The binder covered an exposed stretch of β-strand on an aspartyl protease from Chloroflexota, together with parts of a neighbouring strand and helix. It was a 93-residue minibinder that paired one of its own strands with the target's and laid a helix alongside.

Target sequence: MGATYADLSLSGSSASDTLRCLVDTGATFTKIPMALGQRLGLEIVRQVEVELADGRVTVRPLALANAEMEGVRSPILVTLAEEAGVPLIGVTTLETLGFKVDPVAERLEPRTAIEY

Starting binder: DRVIDEIFDRIAEILERMGLRAGEILSKAGDVYKFSATVELGDASEEEKRRVLERLASKVERLAEEFRERFRRYRVRVDEKELEVILEVELRQ

Structure prediction before any mutation:
Amino acid sequence: MGATYADLSLSGSSASDTLRCLVDTGATFTKIPMALGQRLGLEIVRQVEVELADGRVTVRPLALANAEMEGVRSPILVTLAEEAGVPLIGVTTLETLGFKVDPVAERLEPRTAIEY
Amino acid sequence: DRVIDEIFDRIAEILERMGLRAGEILSKAGDVYKFSATVELGDASEEEKRRVLERLASKVERLAEEFRERFRRYRVRVDEKELEVILEVELRQ
């Protein structure tokens, strides 16, 4: 039982980069390095509180990026992290792009949007 | 294009075989492609972190050498503070 990795292309006003990183369904937002956000030229739209793995709460910029995953494109929101660490794909990115993690296969599957 | 995608995949294979929890970023600026691999090493000592990064850099260097005929130039470097190995290449035309 291993980790789920996915490719995510992100672009902003200045550049486009491709990431290969972990999918973390326990994370609300996709997390990327601050330096990457600056390189891409992402627009910061607000600040959000995030709870870290050790229970501490910190505040991070929330930025708007254009995303592509498996041919599906959409704007998404990402948090920008100053500390060293690996990037992570969060649940709102999956939901916005119409994917879910198959818990048995540990890979992405298409997901129909829900309106109830 | 094809060479770049293959290198990106091969770096992922290196990371997997080493058992490393990691993330990769592929970027392009002008004629230079940059492959960044950042690793998560948890509570490892500073000496163990250095050793792992040096092993990863060595494997990335050997990978780059396999493609030397395709490169005008390449460079591998390590950022111990960021726990990152970076491969920069310019493709031959």

In the starting model, binder Glu24 and Leu26 made main-chain hydrogen bonds with target Arg20 and Thr18, respectively. Binder Phe8, Ala12 and Glu24 surrounded that arginine, and Asp9 and Glu24 formed salt bridges with it. Further along, binder Ile25 lay against target Asp17 and Leu36.

Every structure here, and every verdict on whether a change helped or hurt binding, came from computation rather than measurement. Each mutant was compared with the parent, meaning the best design at that point.

## Alanine 22 to glycine

Changing binder alanine 22 to glycine gave a large loss in predicted affinity. This strand residue kept its main-chain hydrogen bond to target Tyr5, but binder Glu24 no longer rested against target Arg20. Glycine makes a backbone more flexible and may have loosened this end of the strand.

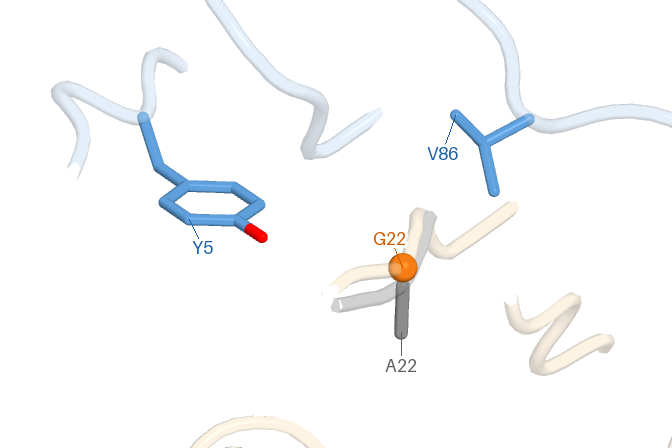
Binder alanine 22 (old side chain, gray) to glycine (new, orange), with target Tyr5 and Val86 in blue. In every panel, a dashed line is a polar contact in that particular model; the text goes by what most predictions agree on, which may be fewer bonds.

## Glutamate 82 to isoleucine

With binder glutamate 82 changed to isoleucine, binding was predicted to deteriorate sharply. The glutamate, in a loop, had only grazed target Ala84, whereas isoleucine settled against it. Elsewhere, the main chain of binder Lys28 lost its hydrogen bond to target Arg39, though that alone hardly explained so large a drop.

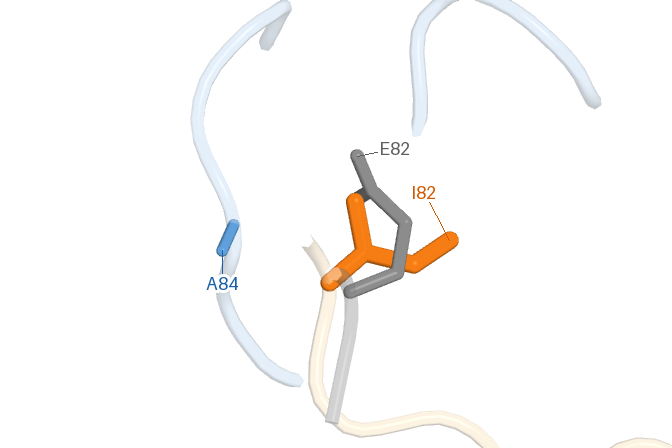
Binder glutamate 82 to isoleucine, beside target Ala84.

## Alanine 29 to valine

The computed effect of changing binder alanine 29 to valine was unfavorable. Both residues made only glancing contact from the strand to target Arg39, so the branched side chain added no useful packing. Meanwhile, binder Ala12 came away from target Arg20, and binder Lys28 lost its bond to target Arg39.

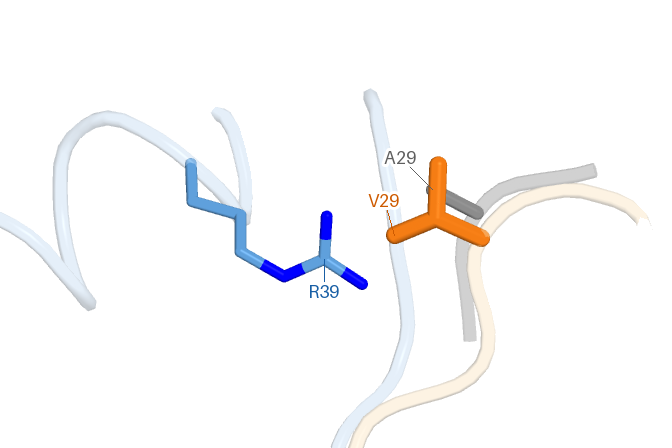
Binder alanine 29 to valine, with target Arg39.

## Glutamate 24 to tryptophan

When binder glutamate 24 became tryptophan, modelled binding suffered badly. The glutamate had engaged target Arg20 through main-chain pairing, side-chain packing and a salt bridge. The mutant could not be placed reliably on the target, so its contacts were unknown, but a bulky, neutral indole was presumably a poor substitute for a carboxylate beside that arginine.

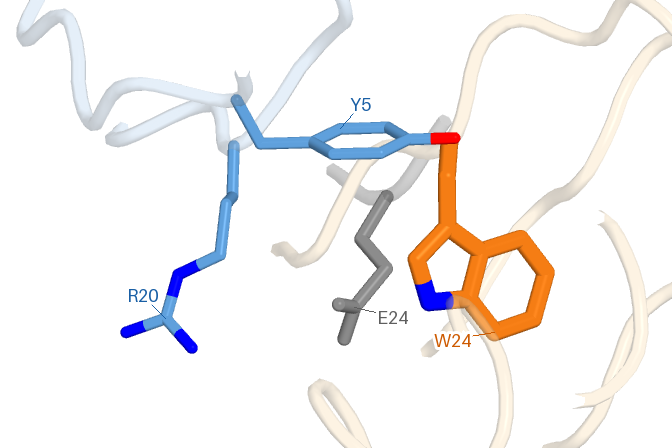
Binder glutamate 24 to tryptophan, with target Tyr5 and Arg20.

## Alanine 22 to glutamate

The change of binder alanine 22 to glutamate brought a steep fall in computed affinity. Glutamate leaned on target Tyr5, but the main-chain hydrogen bond to that residue disappeared. So did the packing of binder Glu24 against target Arg20 and the bond from binder Lys28 to target Arg39, suggesting that the longer side chain had shifted the strand.

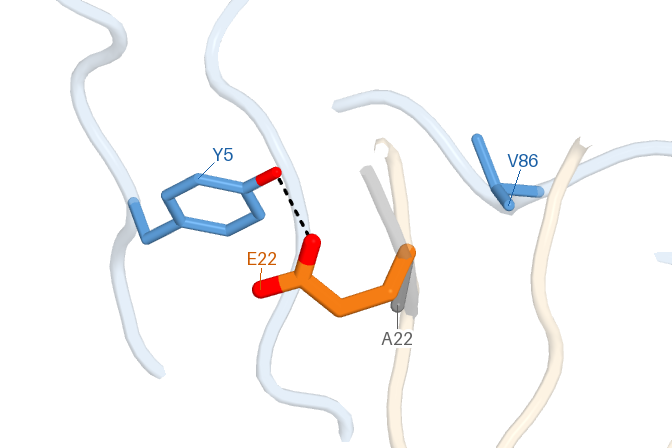
Binder alanine 22 to glutamate, with target Tyr5 and Val86.

## Phenylalanine 8 to tyrosine

For binder phenylalanine 8 to tyrosine, binding was expected to weaken greatly. Either ring reached from the helix to lie against target Thr18 and Arg20, and tyrosine added a hydrogen bond to the main chain of that arginine. Binder Lys28, however, lost its bond to target Arg39. The new bond may not have repaid the cost of stripping water from the hydroxyl.

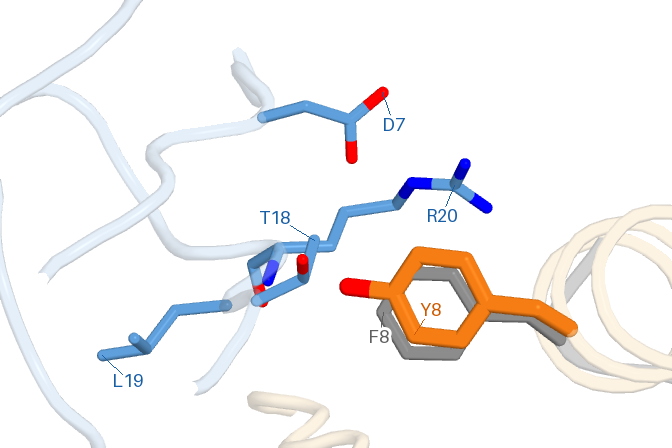
Binder phenylalanine 8 to tyrosine, with target Asp7, Thr18, Leu19 and Arg20.

## Serine 27 to asparagine

Changing binder serine 27 to asparagine had a strongly unfavorable effect on predicted binding. The serine had sat on the pairing strand against target Asp17, and the mutant gave no trustworthy bound arrangement. There may have been too little room for an amide, although no contacts were available to confirm it.

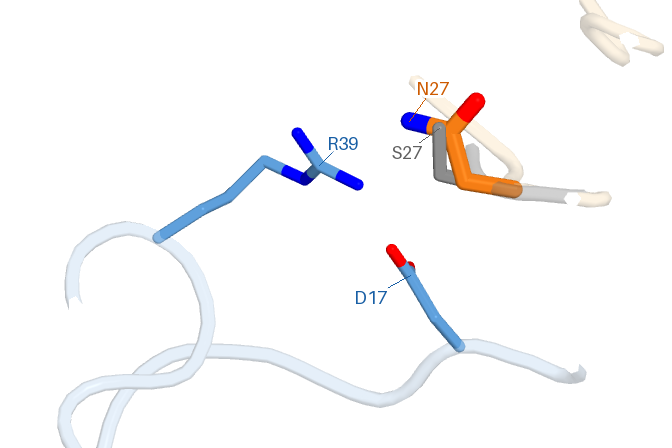
Binder serine 27 to asparagine, with target Asp17 and Arg39.

## Alanine 29 to arginine

When binder alanine 29 became arginine, predicted binding improved. Where alanine had merely brushed target Arg39, arginine reached target Asp17 and formed a salt bridge. There were apparent costs: both the new arginine and binder Lys34 lay near the like charge of target Arg39, and binder Lys28 lost its bond to that residue. Given the result with valine, length and positive charge near the aspartate seemed more useful than added bulk. This mutant became the parent.

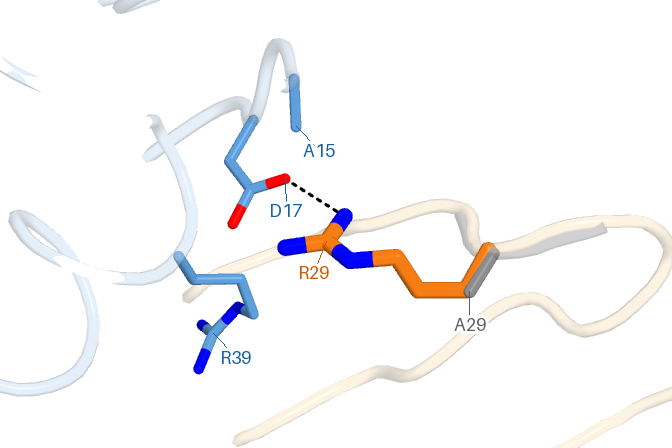
Binder alanine 29 to arginine, with target Ala15, Asp17 and Arg39.

## Leucine 26 to lysine

On the new parent, changing binder leucine 26 to lysine caused a large loss in modelled affinity. The main-chain pairing with target Thr18 survived, and lysine added side-chain contact with it. Binder Glu40 gained a hydrogen bond to the backbone of target Val86, while binder Ala22 lost its bond to target Tyr5. Leucine may have mattered chiefly by supporting the binder's own fold.

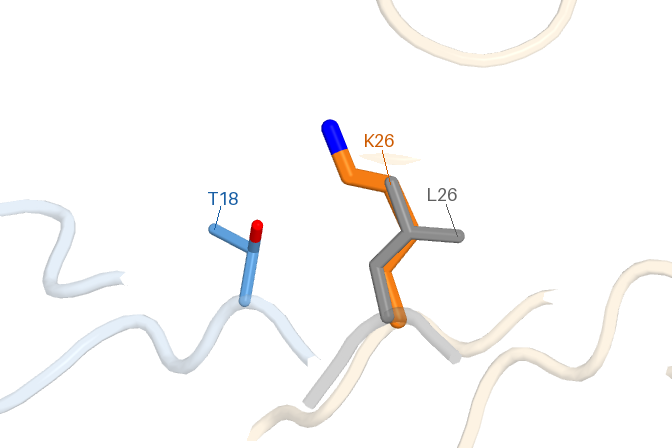
Binder leucine 26 to lysine, beside target Thr18.

## Lysine 28 to phenylalanine

With binder lysine 28 changed to phenylalanine, computed binding deteriorated severely. This strand lysine had only skimmed target Asp17 in the parent, yet the mutant had no dependable position on the target. So slight a contact did not explain the result.

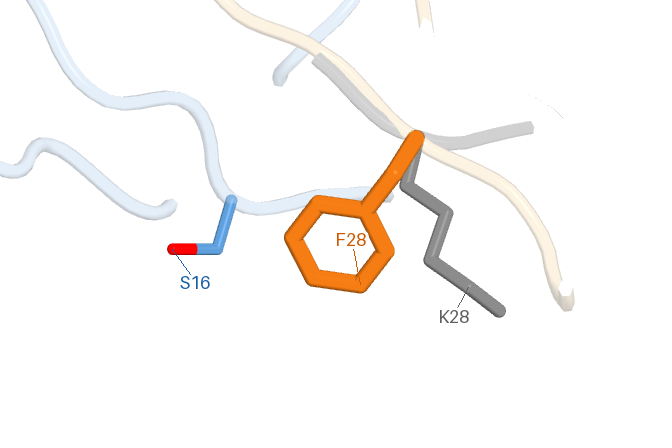
Binder lysine 28 to phenylalanine, laid onto the parent's pose, with target Ser16.

## Phenylalanine 8 to arginine

The predicted effect of binder phenylalanine 8 to arginine was highly unfavorable. In the parent, phenylalanine had covered target Thr18 and Arg20, with its main chain hydrogen-bonded to the latter. No reliable complex emerged for the mutant, perhaps because it put a positive charge beside the target arginine. Together with the tyrosine result, this suggested a preference for a wholly nonpolar ring.

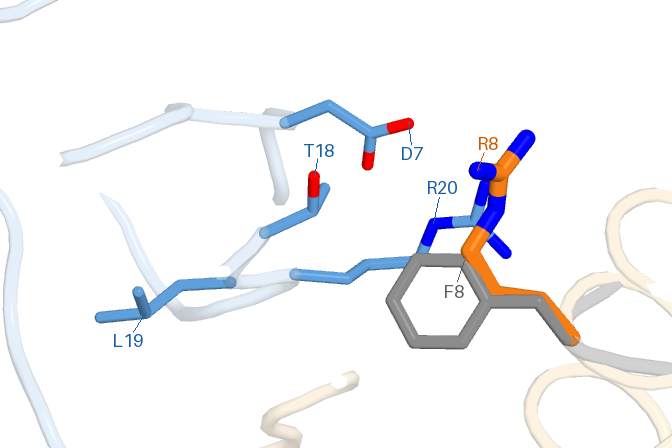
Binder phenylalanine 8 to arginine, superposed on the parent's pose, with target Asp7, Thr18, Leu19 and Arg20.

## Arginine 29 to lysine

When binder arginine 29 became lysine, predicted binding was essentially unaffected. Lysine made no salt bridge with target Asp17 and scarcely met target Arg39, but neither it nor binder Lys34 now crowded that arginine's charge. Lost attraction and relieved repulsion may have cancelled, or a long, positive side chain may have sufficed without the bridge. The parent kept arginine.

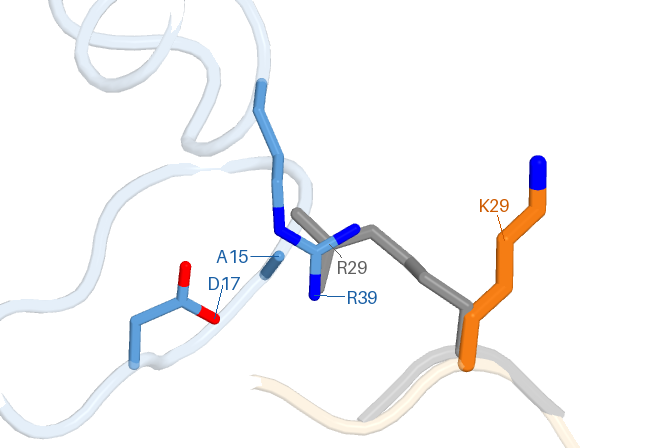
Binder arginine 29 to lysine, with target Ala15, Asp17 and Arg39.

## Glutamate 82 to lysine

Changing binder glutamate 82 to lysine produced a large drop in predicted affinity. The loop's faint contact with target Ala84 gave way to no consistent contact from this residue at all. Since isoleucine had also fared badly, glutamate may have served a role within the binder that the interface did not reveal.

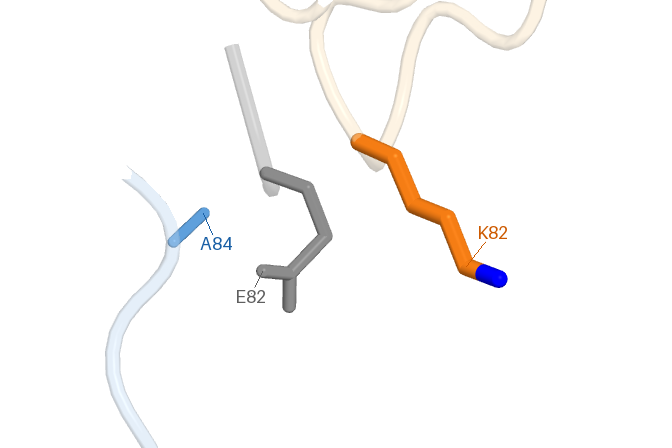
Binder glutamate 82 to lysine, with target Ala84.

## Alanine 22 to leucine

For binder alanine 22 to leucine, binding was predicted to weaken. Leucine lay against target Tyr5 and Arg20, and binder Leu83 gained contact with target Ala84. In exchange, the main-chain bond to target Tyr5 went, and target Arg20 lost both its hydrogen bond with binder Phe8 and its packing with binder Glu24. Alanine seemed the best compromise, stiffer than glycine and less intrusive than glutamate or leucine.

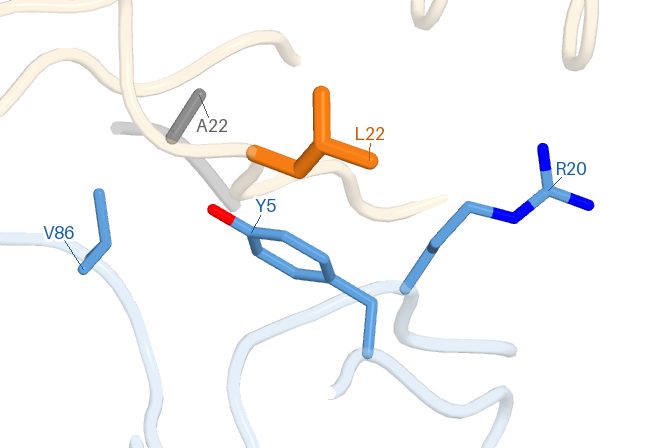
Binder alanine 22 to leucine, with target Tyr5, Arg20 and Val86.

## Leucine 26 to phenylalanine

The change of binder leucine 26 to phenylalanine was very unfavorable for modelled binding. The main chain still paired with target Thr18 and the ring added packing against it, so the contacts offered no explanation. As with lysine, the trouble may have lain in how the side chain fitted within the binder.

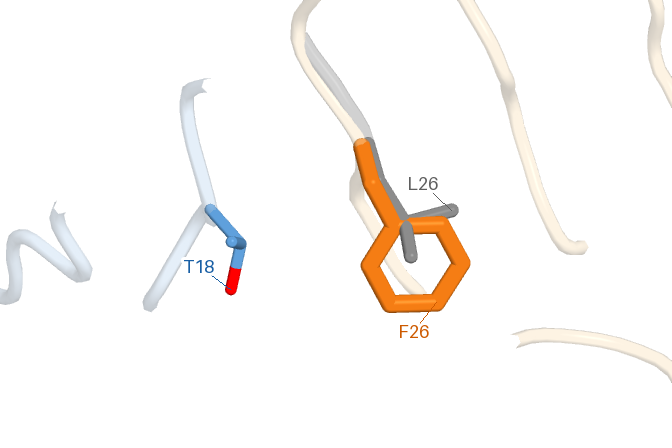
Binder leucine 26 to phenylalanine, beside target Thr18.

## Arginine 21 to histidine

When binder arginine 21 became histidine, computed binding suffered heavily. From the loop preceding the strand, arginine had stretched out against target Leu22. Histidine lost that contact and only brushed target Tyr5 and Val86, while neighbouring binder Ala22 lost its hydrogen bond to the tyrosine. Arginine's reach probably helped to anchor this end of the strand.

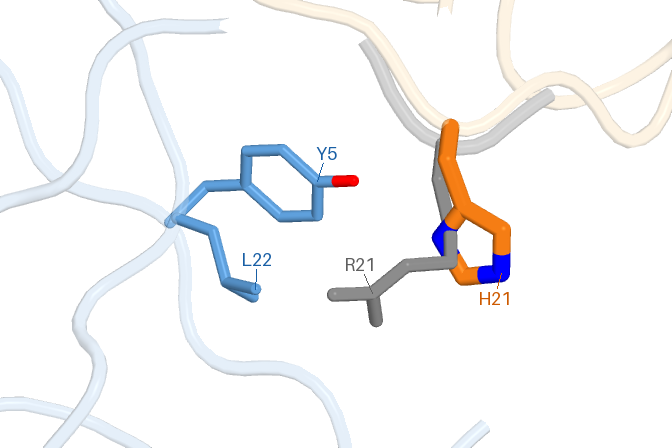
Binder arginine 21 to histidine, with target Tyr5 and Leu22.

## Glycine 23 to tyrosine

Changing binder glycine 23 to tyrosine gave a gain in predicted affinity. Glycine had made only marginal contact with target Arg20, Cys21, Val86 and Pro87. Tyrosine extended from the strand to nestle against target Leu19, Cys21, Pro33 and Pro87, and probably helped by covering this largely nonpolar patch. Binder Glu24 also regained its salt bridge with target Arg20, which the parent had lacked, and binder Lys34 no longer sat close to target Arg39. The change was kept.

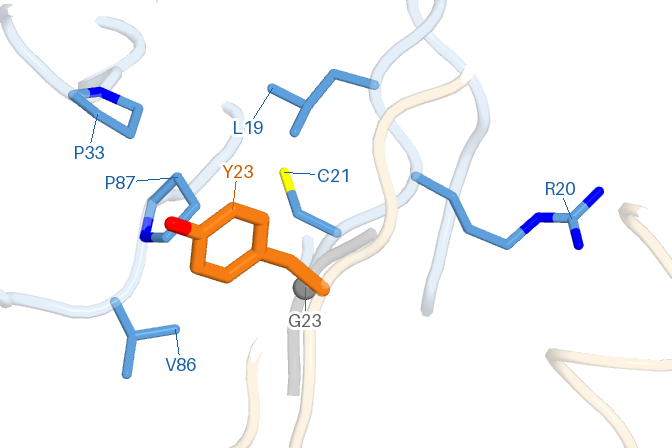
Binder glycine 23 to tyrosine, with target Leu19, Arg20, Cys21, Pro33, Val86 and Pro87.

## The resulting design

The best design carried alanine 29 to arginine and glycine 23 to tyrosine. It was predicted to bind better than the starting binder, and its interface was modelled with confidence.

Final binder: DRVIDEIFDRIAEILERMGLRAYEILSKRGDVYKFSATVELGDASEEEKRRVLERLASKVERLAEEFRERFRRYRVRVDEKELEVILEVELRQ

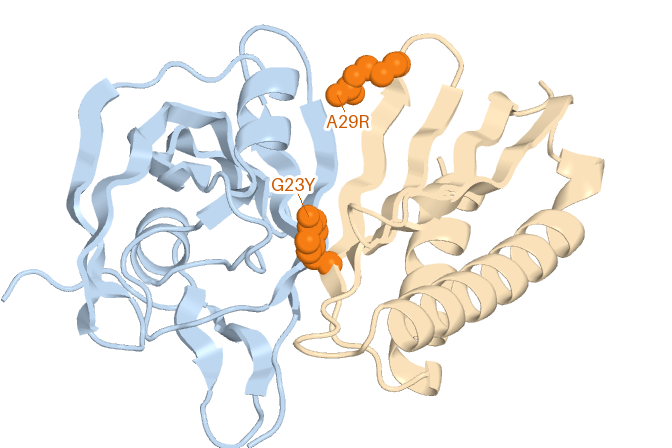
The whole final complex, with the target pale blue, the binder pale orange and the changed binder side chains, Tyr23 and Arg29, as orange spheres.

## What the target wanted

The predictions favored a binder strand paired with target Thr18 and Arg20, with that arginine enclosed by a nonpolar ring at binder position 8 and a glutamate at 24. Binder Asp9, Ala12 and Ile25 also belonged to the interface but were never varied. The gains came from strand positions that had made little contact: an aromatic side chain at 23 against target Leu19, Cys21, Pro33 and Pro87, and a long, positive one at 29 near target Asp17, where lysine did about as well as arginine.

Elsewhere on the binder, the predictions favored keeping the long Arg21 and the small Ala22 and Ser27, along with Leu26, Lys28 and Glu82, whose side chains hardly met the target. They argued against a hydroxyl or positive charge at position 8, a large aromatic at 24, 26 or 28, and valine at 29. Extra contact alone was a poor guide, and side-chain packing gained at the expense of the main-chain hydrogen bond to target Tyr5 was consistently disfavored.